A binder for this site on the Cupin type-2 domain-containing protein faces a problem of mixed chemistry. Methionine, leucine and isoleucine lie among lysines and glutamates, so the binder must cover hydrophobic groups without leaving nearby charges stranded.

The target sequence: MIWMLIKSIDNCSYTQVMDKTNLCELLHPKNENIEIGCSLAHAILEPGKASLPHKLNKSVEVYYILEGEGKMHIDNESAPVKPGDAIYIPPGSSQWIENLGDDPLKFLCVVTPPWQENDEELCI

The starting minibinder, 68 residues long: PTRREAVLEDLRENQDDLAHVGVFYPQLGEKMRESGKYSEAQLQRLPQIDRDEAAGYRRRIAELRAQL

Computed backbone of the complex, before any changes:
Amino acid sequence: MIWMLIKSIDNCSYTQVMDKTNLCELLHPKNENIEIGCSLAHAILEPGKASLPHKLNKSVEVYYILEGEGKMHIDNESAPVKPGDAIYIPPGSSQWIENLGDDPLKFLCVVTPPWQENDEELCI
Amino acid sequence: PTRREAVLEDLRENQDDLAHVGVFYPQLGEKMRESGKYSEAQLQRLPQIDRDEAAGYRRRIAELRAQL
């Protein structure tokens, strides 16, 4: 008998979210009815796609790159990113990431406090 | 897969993408306006982004159809 909560991308429904990234939310306190200080999502950008510029007003976000290569933009700075990179995004900073490669760009999004729709704002 | 089959699959994918432009968040513009966080110029930017994206898919679909 197992009481562990295990969430897998294999059973996850991806949806396009506000910033146009395809995203599957794996752990969120409101989805799982659990107490946790962050939310965790898995995101995919197909070749040639990019997120819209956006910010979280109160939450910190961290991307962790799993597959593919891309270019990260935070405010007026940008840099290439590759598998194994962790990217710190401060509250209030404009962020967007693009896939300039030929393979899908896949990454985790950790948001603390847990992501909330009213915290997110498009910077368009 | 044959070249024709690959073109048809690309066509299907682009047609599906076109059908979903602006669909996942059908009330996003209304929510953005109600939030009070956006100027009128910013509110108009979202439908323009969607129109530009849709136009790109339409161009690709036309190119793919010409290959059949």
């Amino acid at each position: 008998m197992i009481w562990m909560l295990i969430k897998s991308i294999d059973n996850c429904s991806y949806t396009q979210v506000m910033d146009k990234t395809n995203l599957c939310e794996l752990l969120h306190p409101k989805n799982e009815n659990i107490e946790i200080g962050c939310s965790l999502a898995h995101a995919i950008l197909e070749p040639g796609k990019a997120s819209l510029p956006h910010k979280l007003n109160k939450s910190v976000e961290v991307y962790y790159i799993l597959e593919g290569e891309g270019k990260m933009h935070i405010d007026n700075e940008s840099a290439p990113v590759k598998p194994g990179d962790a990217i710190y995004i401060p509250p209030g900073s404009s962020q967007w990431i693009e896939n300039l490669g030929d393979d899908p760009l896949k990454f985790l999004c950790v948001v603390t406090p847990p992501w909330q729709e009213n915290d997110e704002e498009l910077c368009i | 897969p044959t070249r024709r089959e690959a073109v048809l699959e690309d066509l299907r994918e682009n047609q599906d993408d076109l059908a979903h432009v602006g669909v996942f968040y059908p009330q996003l513009g209304e929510k953005m306006r109600e939030s009070g966080k956006y100027s009128e110029a910013q509110l108009q930017r979202l439908p323009q982004i969607d129109r530009d994206e849709a136009a790109g898919y339409r161009r690709r679909i036309a190119e793919l159809r010409a290959q059949l």

All structures and binding outcomes here were computed, and none was measured. Each round applied one or two swaps to the parent sequence, the best design up to that point. Residues belong to the binder unless assigned to the target.

## Round 1

F24T+I49D replaced F24, which lay against target Q16, and I49, which touched target L52 and I124. Modelling suggested far poorer binding, and no reliable complex emerged. Aspartate is probably costly to bury beside two aliphatic side chains, although losing the ring may also have mattered.

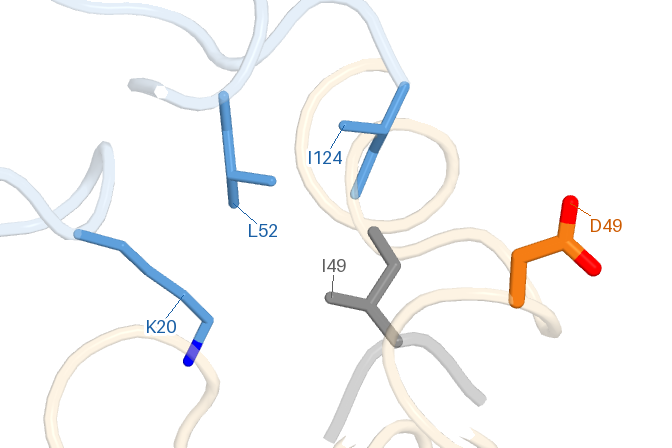
I49D overlaid on the parent pose near target K20, L52 and I124, with the old side chain gray, the new one orange and target residues blue. Dashes in these pictures mark polar contacts in a single prediction; the discussion ignores those that don't recur across predictions.

## Round 2

Y38M changed a loop tyrosine that rested on target E121 and L122 and hydrogen-bonded to the latter's backbone. Recognition of the target was predicted to deteriorate sharply. The binder's placement became uncertain, plausibly because methionine offers neither a flat ring nor a hydroxyl.

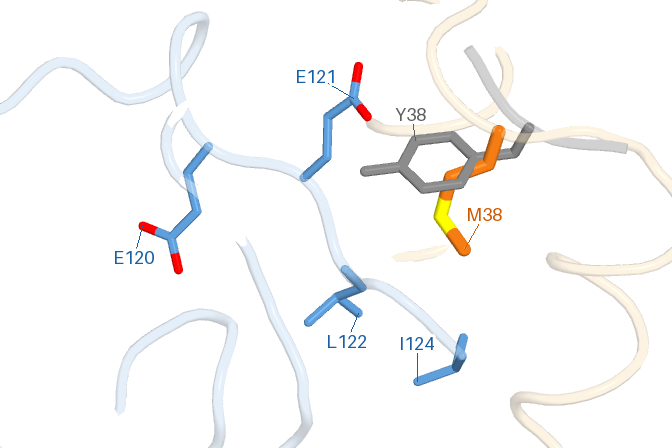
Y38M beside target E120, E121, L122 and I124.

## Round 3

Y25K+K37V altered two hydrogen-bonding residues. Y25 touched target M18 and bonded to target E117, while K37 touched target E121 and bonded to the backbone of target N118. The variant was expected to bind much less strongly. Its contacts could not be trusted, and either swap might have been responsible.

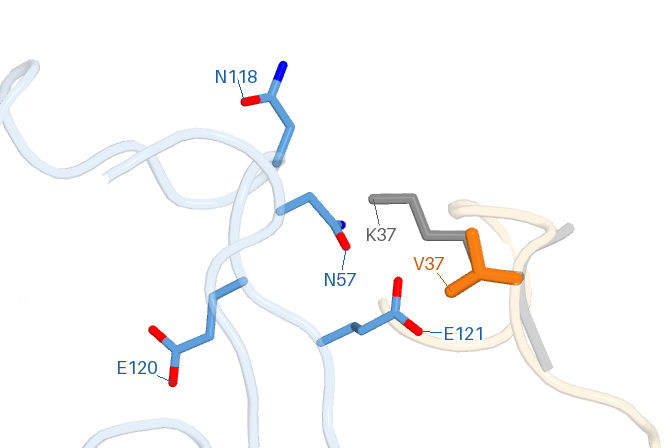
K37V beside target N57, N118, E120 and E121.

## Round 4

E53H replaced a glutamate in the second helix that formed a salt bridge with target K20. Modelled with the target, the variant seemed a far weaker binder and had no dependable pose. Histidine, being mostly neutral, presumably could not balance the lysine's charge.

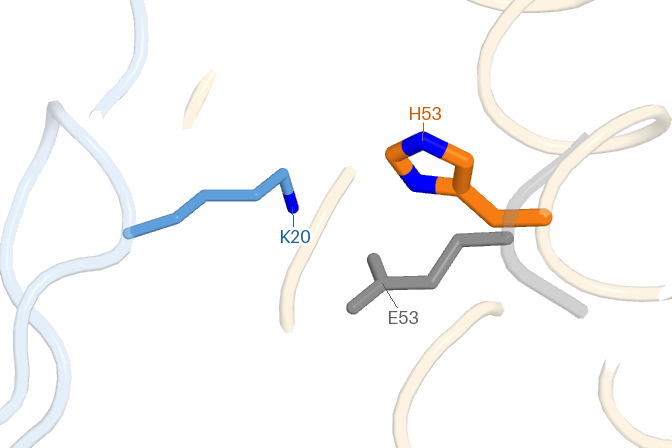
E53H overlaid on the parent pose near target K20.

## Round 5

F24V+R45F changed the residues lying against target Q16 and I124, respectively. By prediction, the mutant bound less avidly than the parent sequence, and its geometry was unresolved. Both replacements are hydrophobic, which suggests that shape or polarity also mattered at one or both positions.

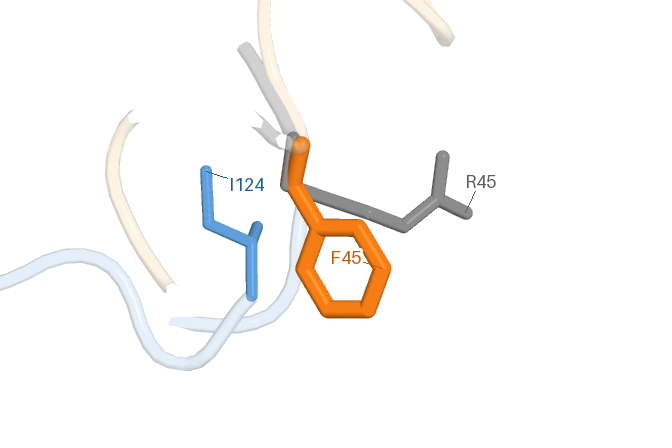
R45F overlaid on the parent pose near target I124.

## Round 6

F24N+M32F altered the first helix where F24 met target Q16 and M32 met target L122. The computed effect was to weaken binding greatly, leaving no credible arrangement. Asparagine may have covered too little surface, or a rigid ring may have fitted poorly in place of flexible methionine.

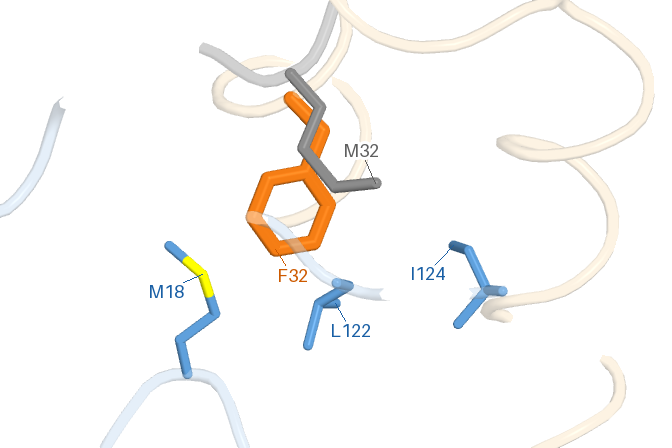
M32F beside target M18, L122 and I124.

## Round 7

R45Y+E53D replaced the arginine against target I124 and shortened the acid paired with target K20. The calculation suggested poorer binding, without a trustworthy structure. Aspartate keeps the charge but may lack the reach, though its effect could not be separated from the tyrosine's.

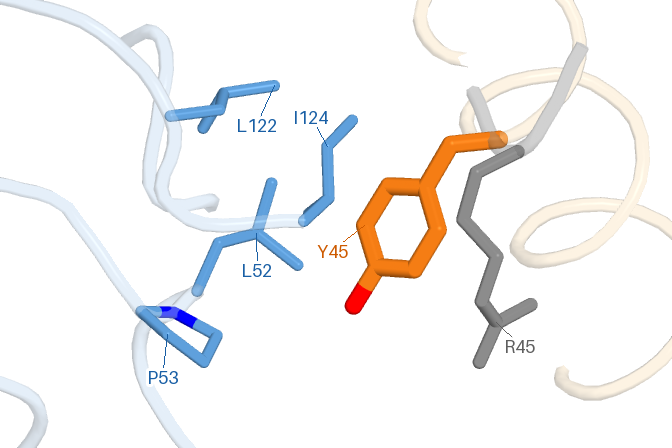
R45Y beside target L52, P53, L122 and I124.

## Round 8

Y25A+Y38E removed two tyrosines, the first contacting target M18 and E117, the second target E121 and L122. Predicted recognition deteriorated severely, and the binder could not be placed reliably. Losing both rings probably reduced packing, and the new glutamate may have repelled the target's nearby acids.

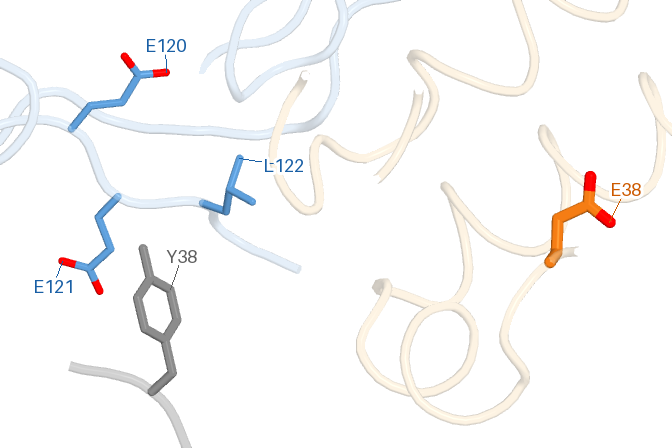
Y38E overlaid on the parent pose near target E120, E121 and L122.

## Round 9

I49K put lysine where isoleucine had touched target L52 and I124. This variant was expected to bind far less strongly, and no convincing complex was found. Taken with round 1, the result suggests that this hydrophobic neighborhood suits neither sign of charge.

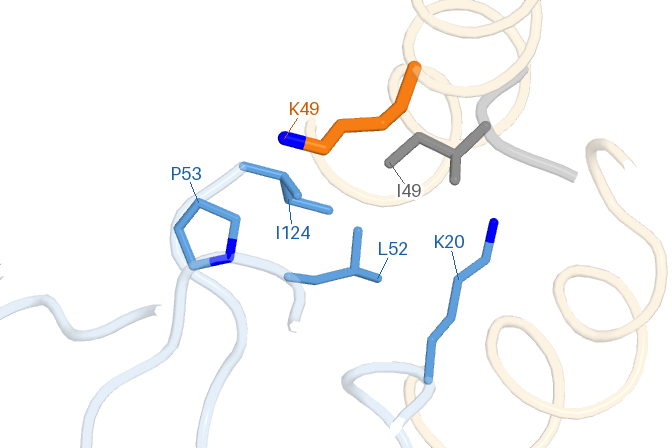
I49K beside target K20, L52, P53 and I124.

## Round 10

E53Q turned the acid paired with target K20 into an amide. In the model, the variant seemed a weaker binder, with an uncertain orientation. Glutamine preserves length and hydrogen bonding, which may explain why it cost less than histidine, but the negative charge apparently mattered too.

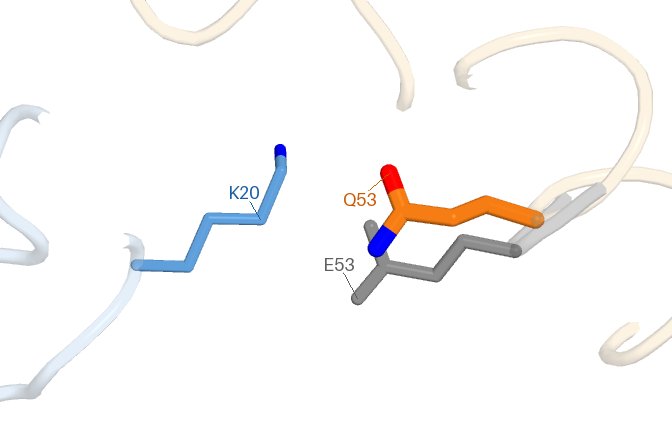
E53Q overlaid on the parent pose near target K20.

## Round 11

M32E replaced the methionine resting on target L122. The mutant was predicted to bind much less avidly than the parent sequence. No firm contacts could be assigned, but stripping water from a carboxylate to press it against leucine is a likely penalty.

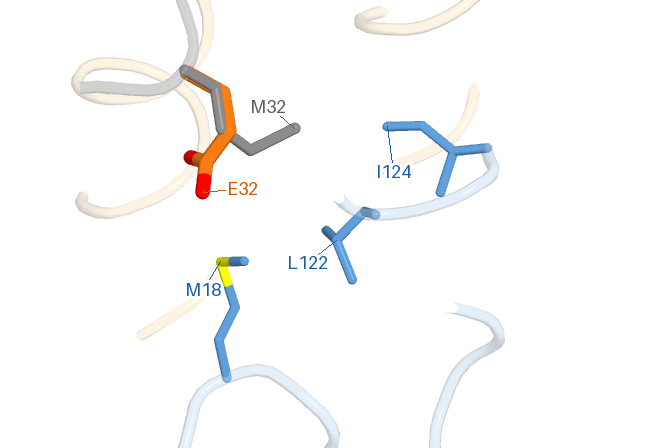
M32E beside target M18, L122 and I124.

## Round 12

Y25T+Q42I changed the tyrosine contacting target M18 and E117, and the glutamine hydrogen-bonded to the backbone of target I124. Together they weakened predicted binding and left the pose in doubt. Threonine's short reach or isoleucine's lack of a polar group could account for this.

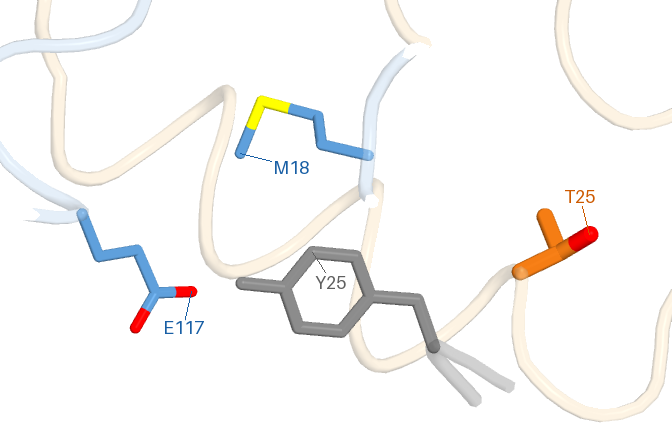
Y25T overlaid on the parent pose near target M18 and E117.

## Round 13

A6L+R59A changed one residue in each helix, neither in steady contact with the target. Modelling suggested better binding, and this variant replaced the starting design as the parent sequence.

The new residues also stayed off the interface. Elsewhere, H20 gained a hydrogen bond to target Q16, F24 and Y25 engaged target K20 through packing and a hydrogen bond, respectively, and I49 lost contact with target L52. Leucine and alanine both favor helices, so the pair may have acted through the binder's own fold.

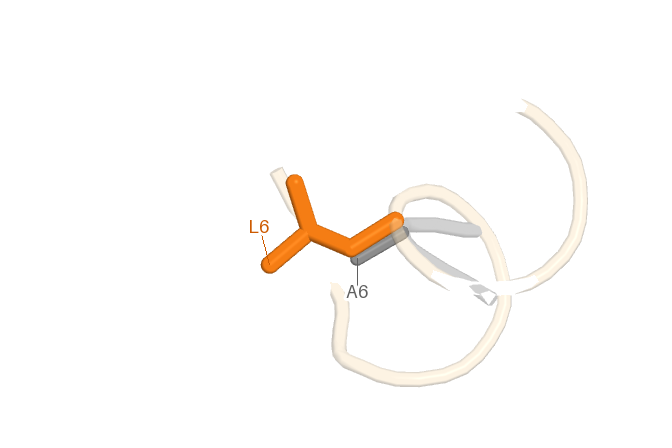
A6L, with the old binder overlaid on the new pose and no target residue close enough to draw.

## Round 14

E34A removed an acid in the first helix that had no lasting target partner. Recognition was predicted to continue essentially unaltered, so the swap was not kept. Alanine likewise made no steady contact, which may explain the indifference, although the bond from H20 to target Q16 disappeared.

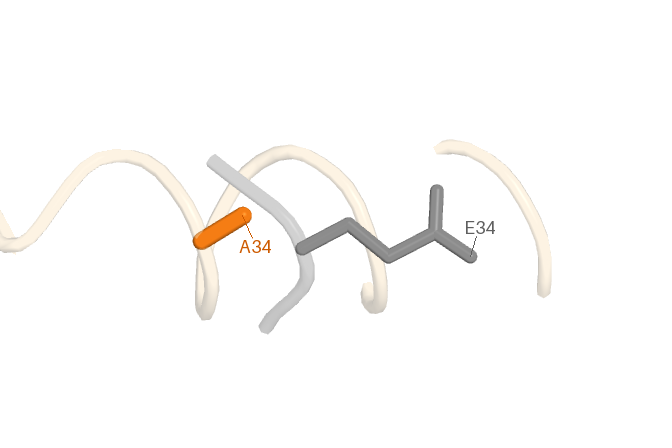
E34A, with no target residue close enough to draw.

## Round 15

P1R+H20N changed the first residue, which had no regular target contact, and the histidine bonded to target Q16. The variant was expected to bind less strongly. Neither new residue held a contact, and F24, L28 and K37 lost their links to target K20, L122 and E120, respectively. These losses apparently outweighed renewed contacts of I49 with target L52 and D50 with target K20.

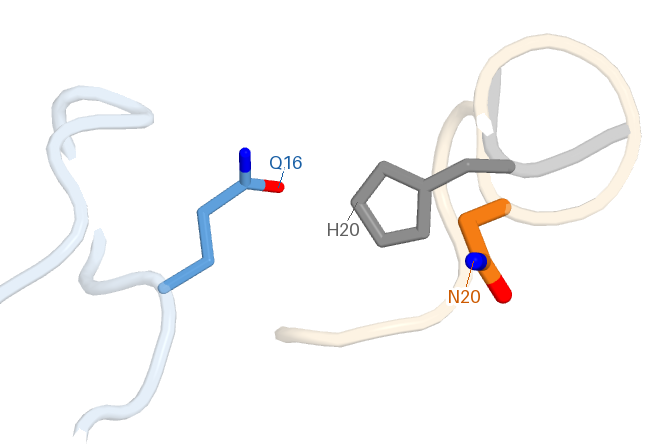
H20N beside target Q16.

## Round 16

P47A replaced a proline in the second helix that made no persistent target contact. Modelled in the complex, the variant seemed a stronger binder and became the parent sequence. Alanine added no contact, and K37 lost its hydrogen bond to the backbone of target E120, so contacts did not explain the gain. Restoring the backbone NH that proline lacks may have steadied the helix.

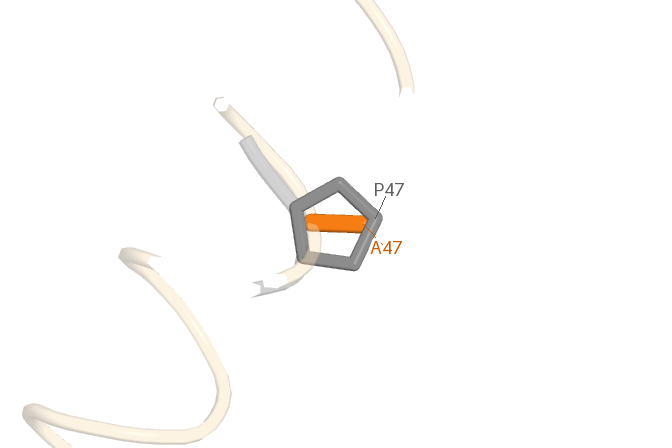
P47A, with no target residue close enough to draw.

## Round 17

V7I+D10E added one carbon to each of two residues in the first helix, both off the interface. The mutant was predicted to bind far less avidly than the parent sequence.

Neither new side chain engaged the target, yet the binder shifted. H20 bonded to the backbone of target Q16, F24 and Y25 traded target K20 for target V17, and D17 lost a salt bridge with target K49. The extra bulk may have disturbed packing within the binder.

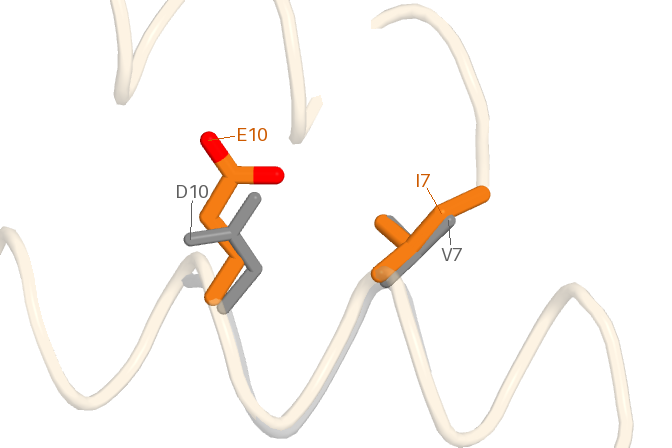
V7I+D10E, with the old binder overlaid on the new pose and no target residue close enough to draw.

## Round 18

P1R+V7I combined two swaps at positions without stable target contacts. Their computed effect was to weaken binding greatly. Both remained off the interface, but F24 again moved from target K20 to target V17. D17 and L28 lost target K49 and L122, respectively, while D50 gained a salt bridge with target K20. The resemblance to round 17 casts suspicion on V7I, though it was never tested alone.

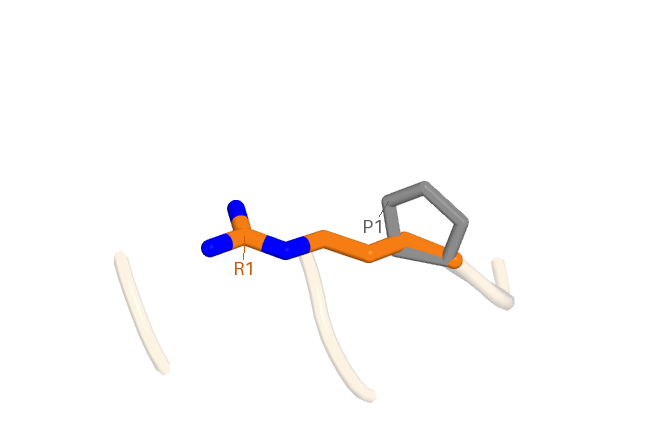
P1R, with the old binder overlaid on the new pose and no target residue close enough to draw.

## Round 19

H20N+E34A replaced the histidine that touched and hydrogen-bonded to target Q16, along with a glutamate lacking any steady target partner. Modelling suggested better binding, and both swaps were kept.

N20 retained the hydrogen bond without the packing, A34 made no steady contact, and Y57 lost its hydrogen bond to target K49, so the contacts left the gain unexplained. The contrast with round 15 may reflect the absence of P1R or the presence of P47A and E34A.

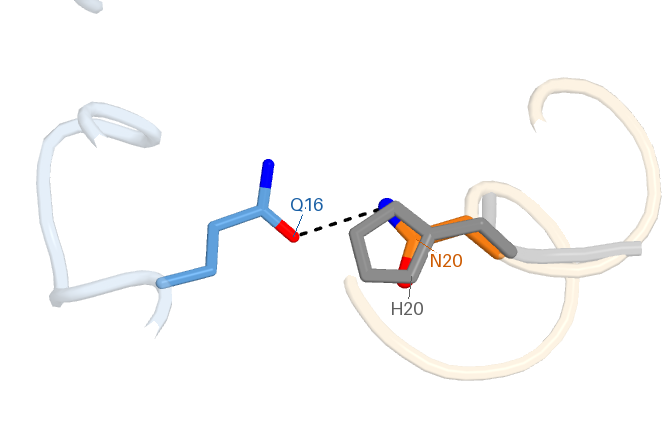
H20N beside target Q16.

## What the target favors

The best design came from round 19 and carried A6L+H20N+E34A+P47A+R59A. It was predicted to bind far better than the start, with a confidently modelled interface.

Its sequence: PTRRELVLEDLRENQDDLANVGVFYPQLGEKMRASGKYSEAQLQRLAQIDRDEAAGYRARIAELRAQL

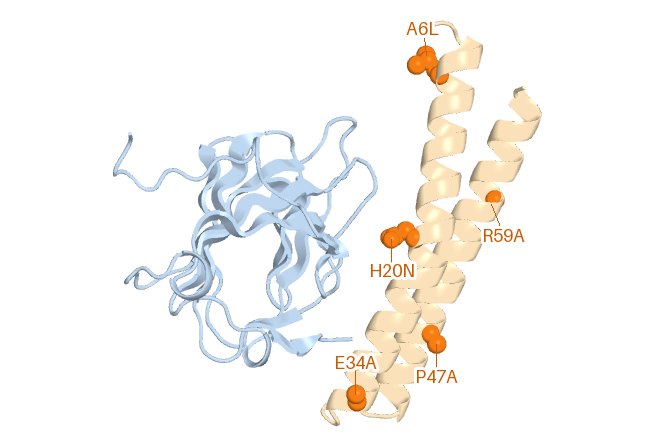
The final complex, with the target pale blue, the binder pale orange and side chains that differ from the start as orange spheres.

The predictions favor hydrophobic coverage of target M18, L122 and I124, supplied by L28, M32, L46 and probably the aliphatic stem of R45. They also favor aromatic rings at three positions: F24 against target Q16 and K20, Y25 against target K20 and L52, and Y38 against target E121 and L122.

Around this packing, the favored design matches polar groups. Acidic D17 and E53 pair with target K49 and K20, respectively, and basic K31 pairs with target E117. The tyrosines Y25 and Y38 hydrogen-bond to target K20 and the target L122 backbone, while the amides N20 and Q42 bond to target Q16 and the target I124 backbone.

Single swaps give the clearest guidance: the predictions favor keeping tyrosine at 38 and glutamate at 53, and avoiding charge at 32 and 49. Away from the interface, they favor alanine over proline at 47 and, less certainly, argue against V7I and P1R. Four of the five retained swaps made no steady target contact, which suggests preserving the contact surface while refining the helices that support it.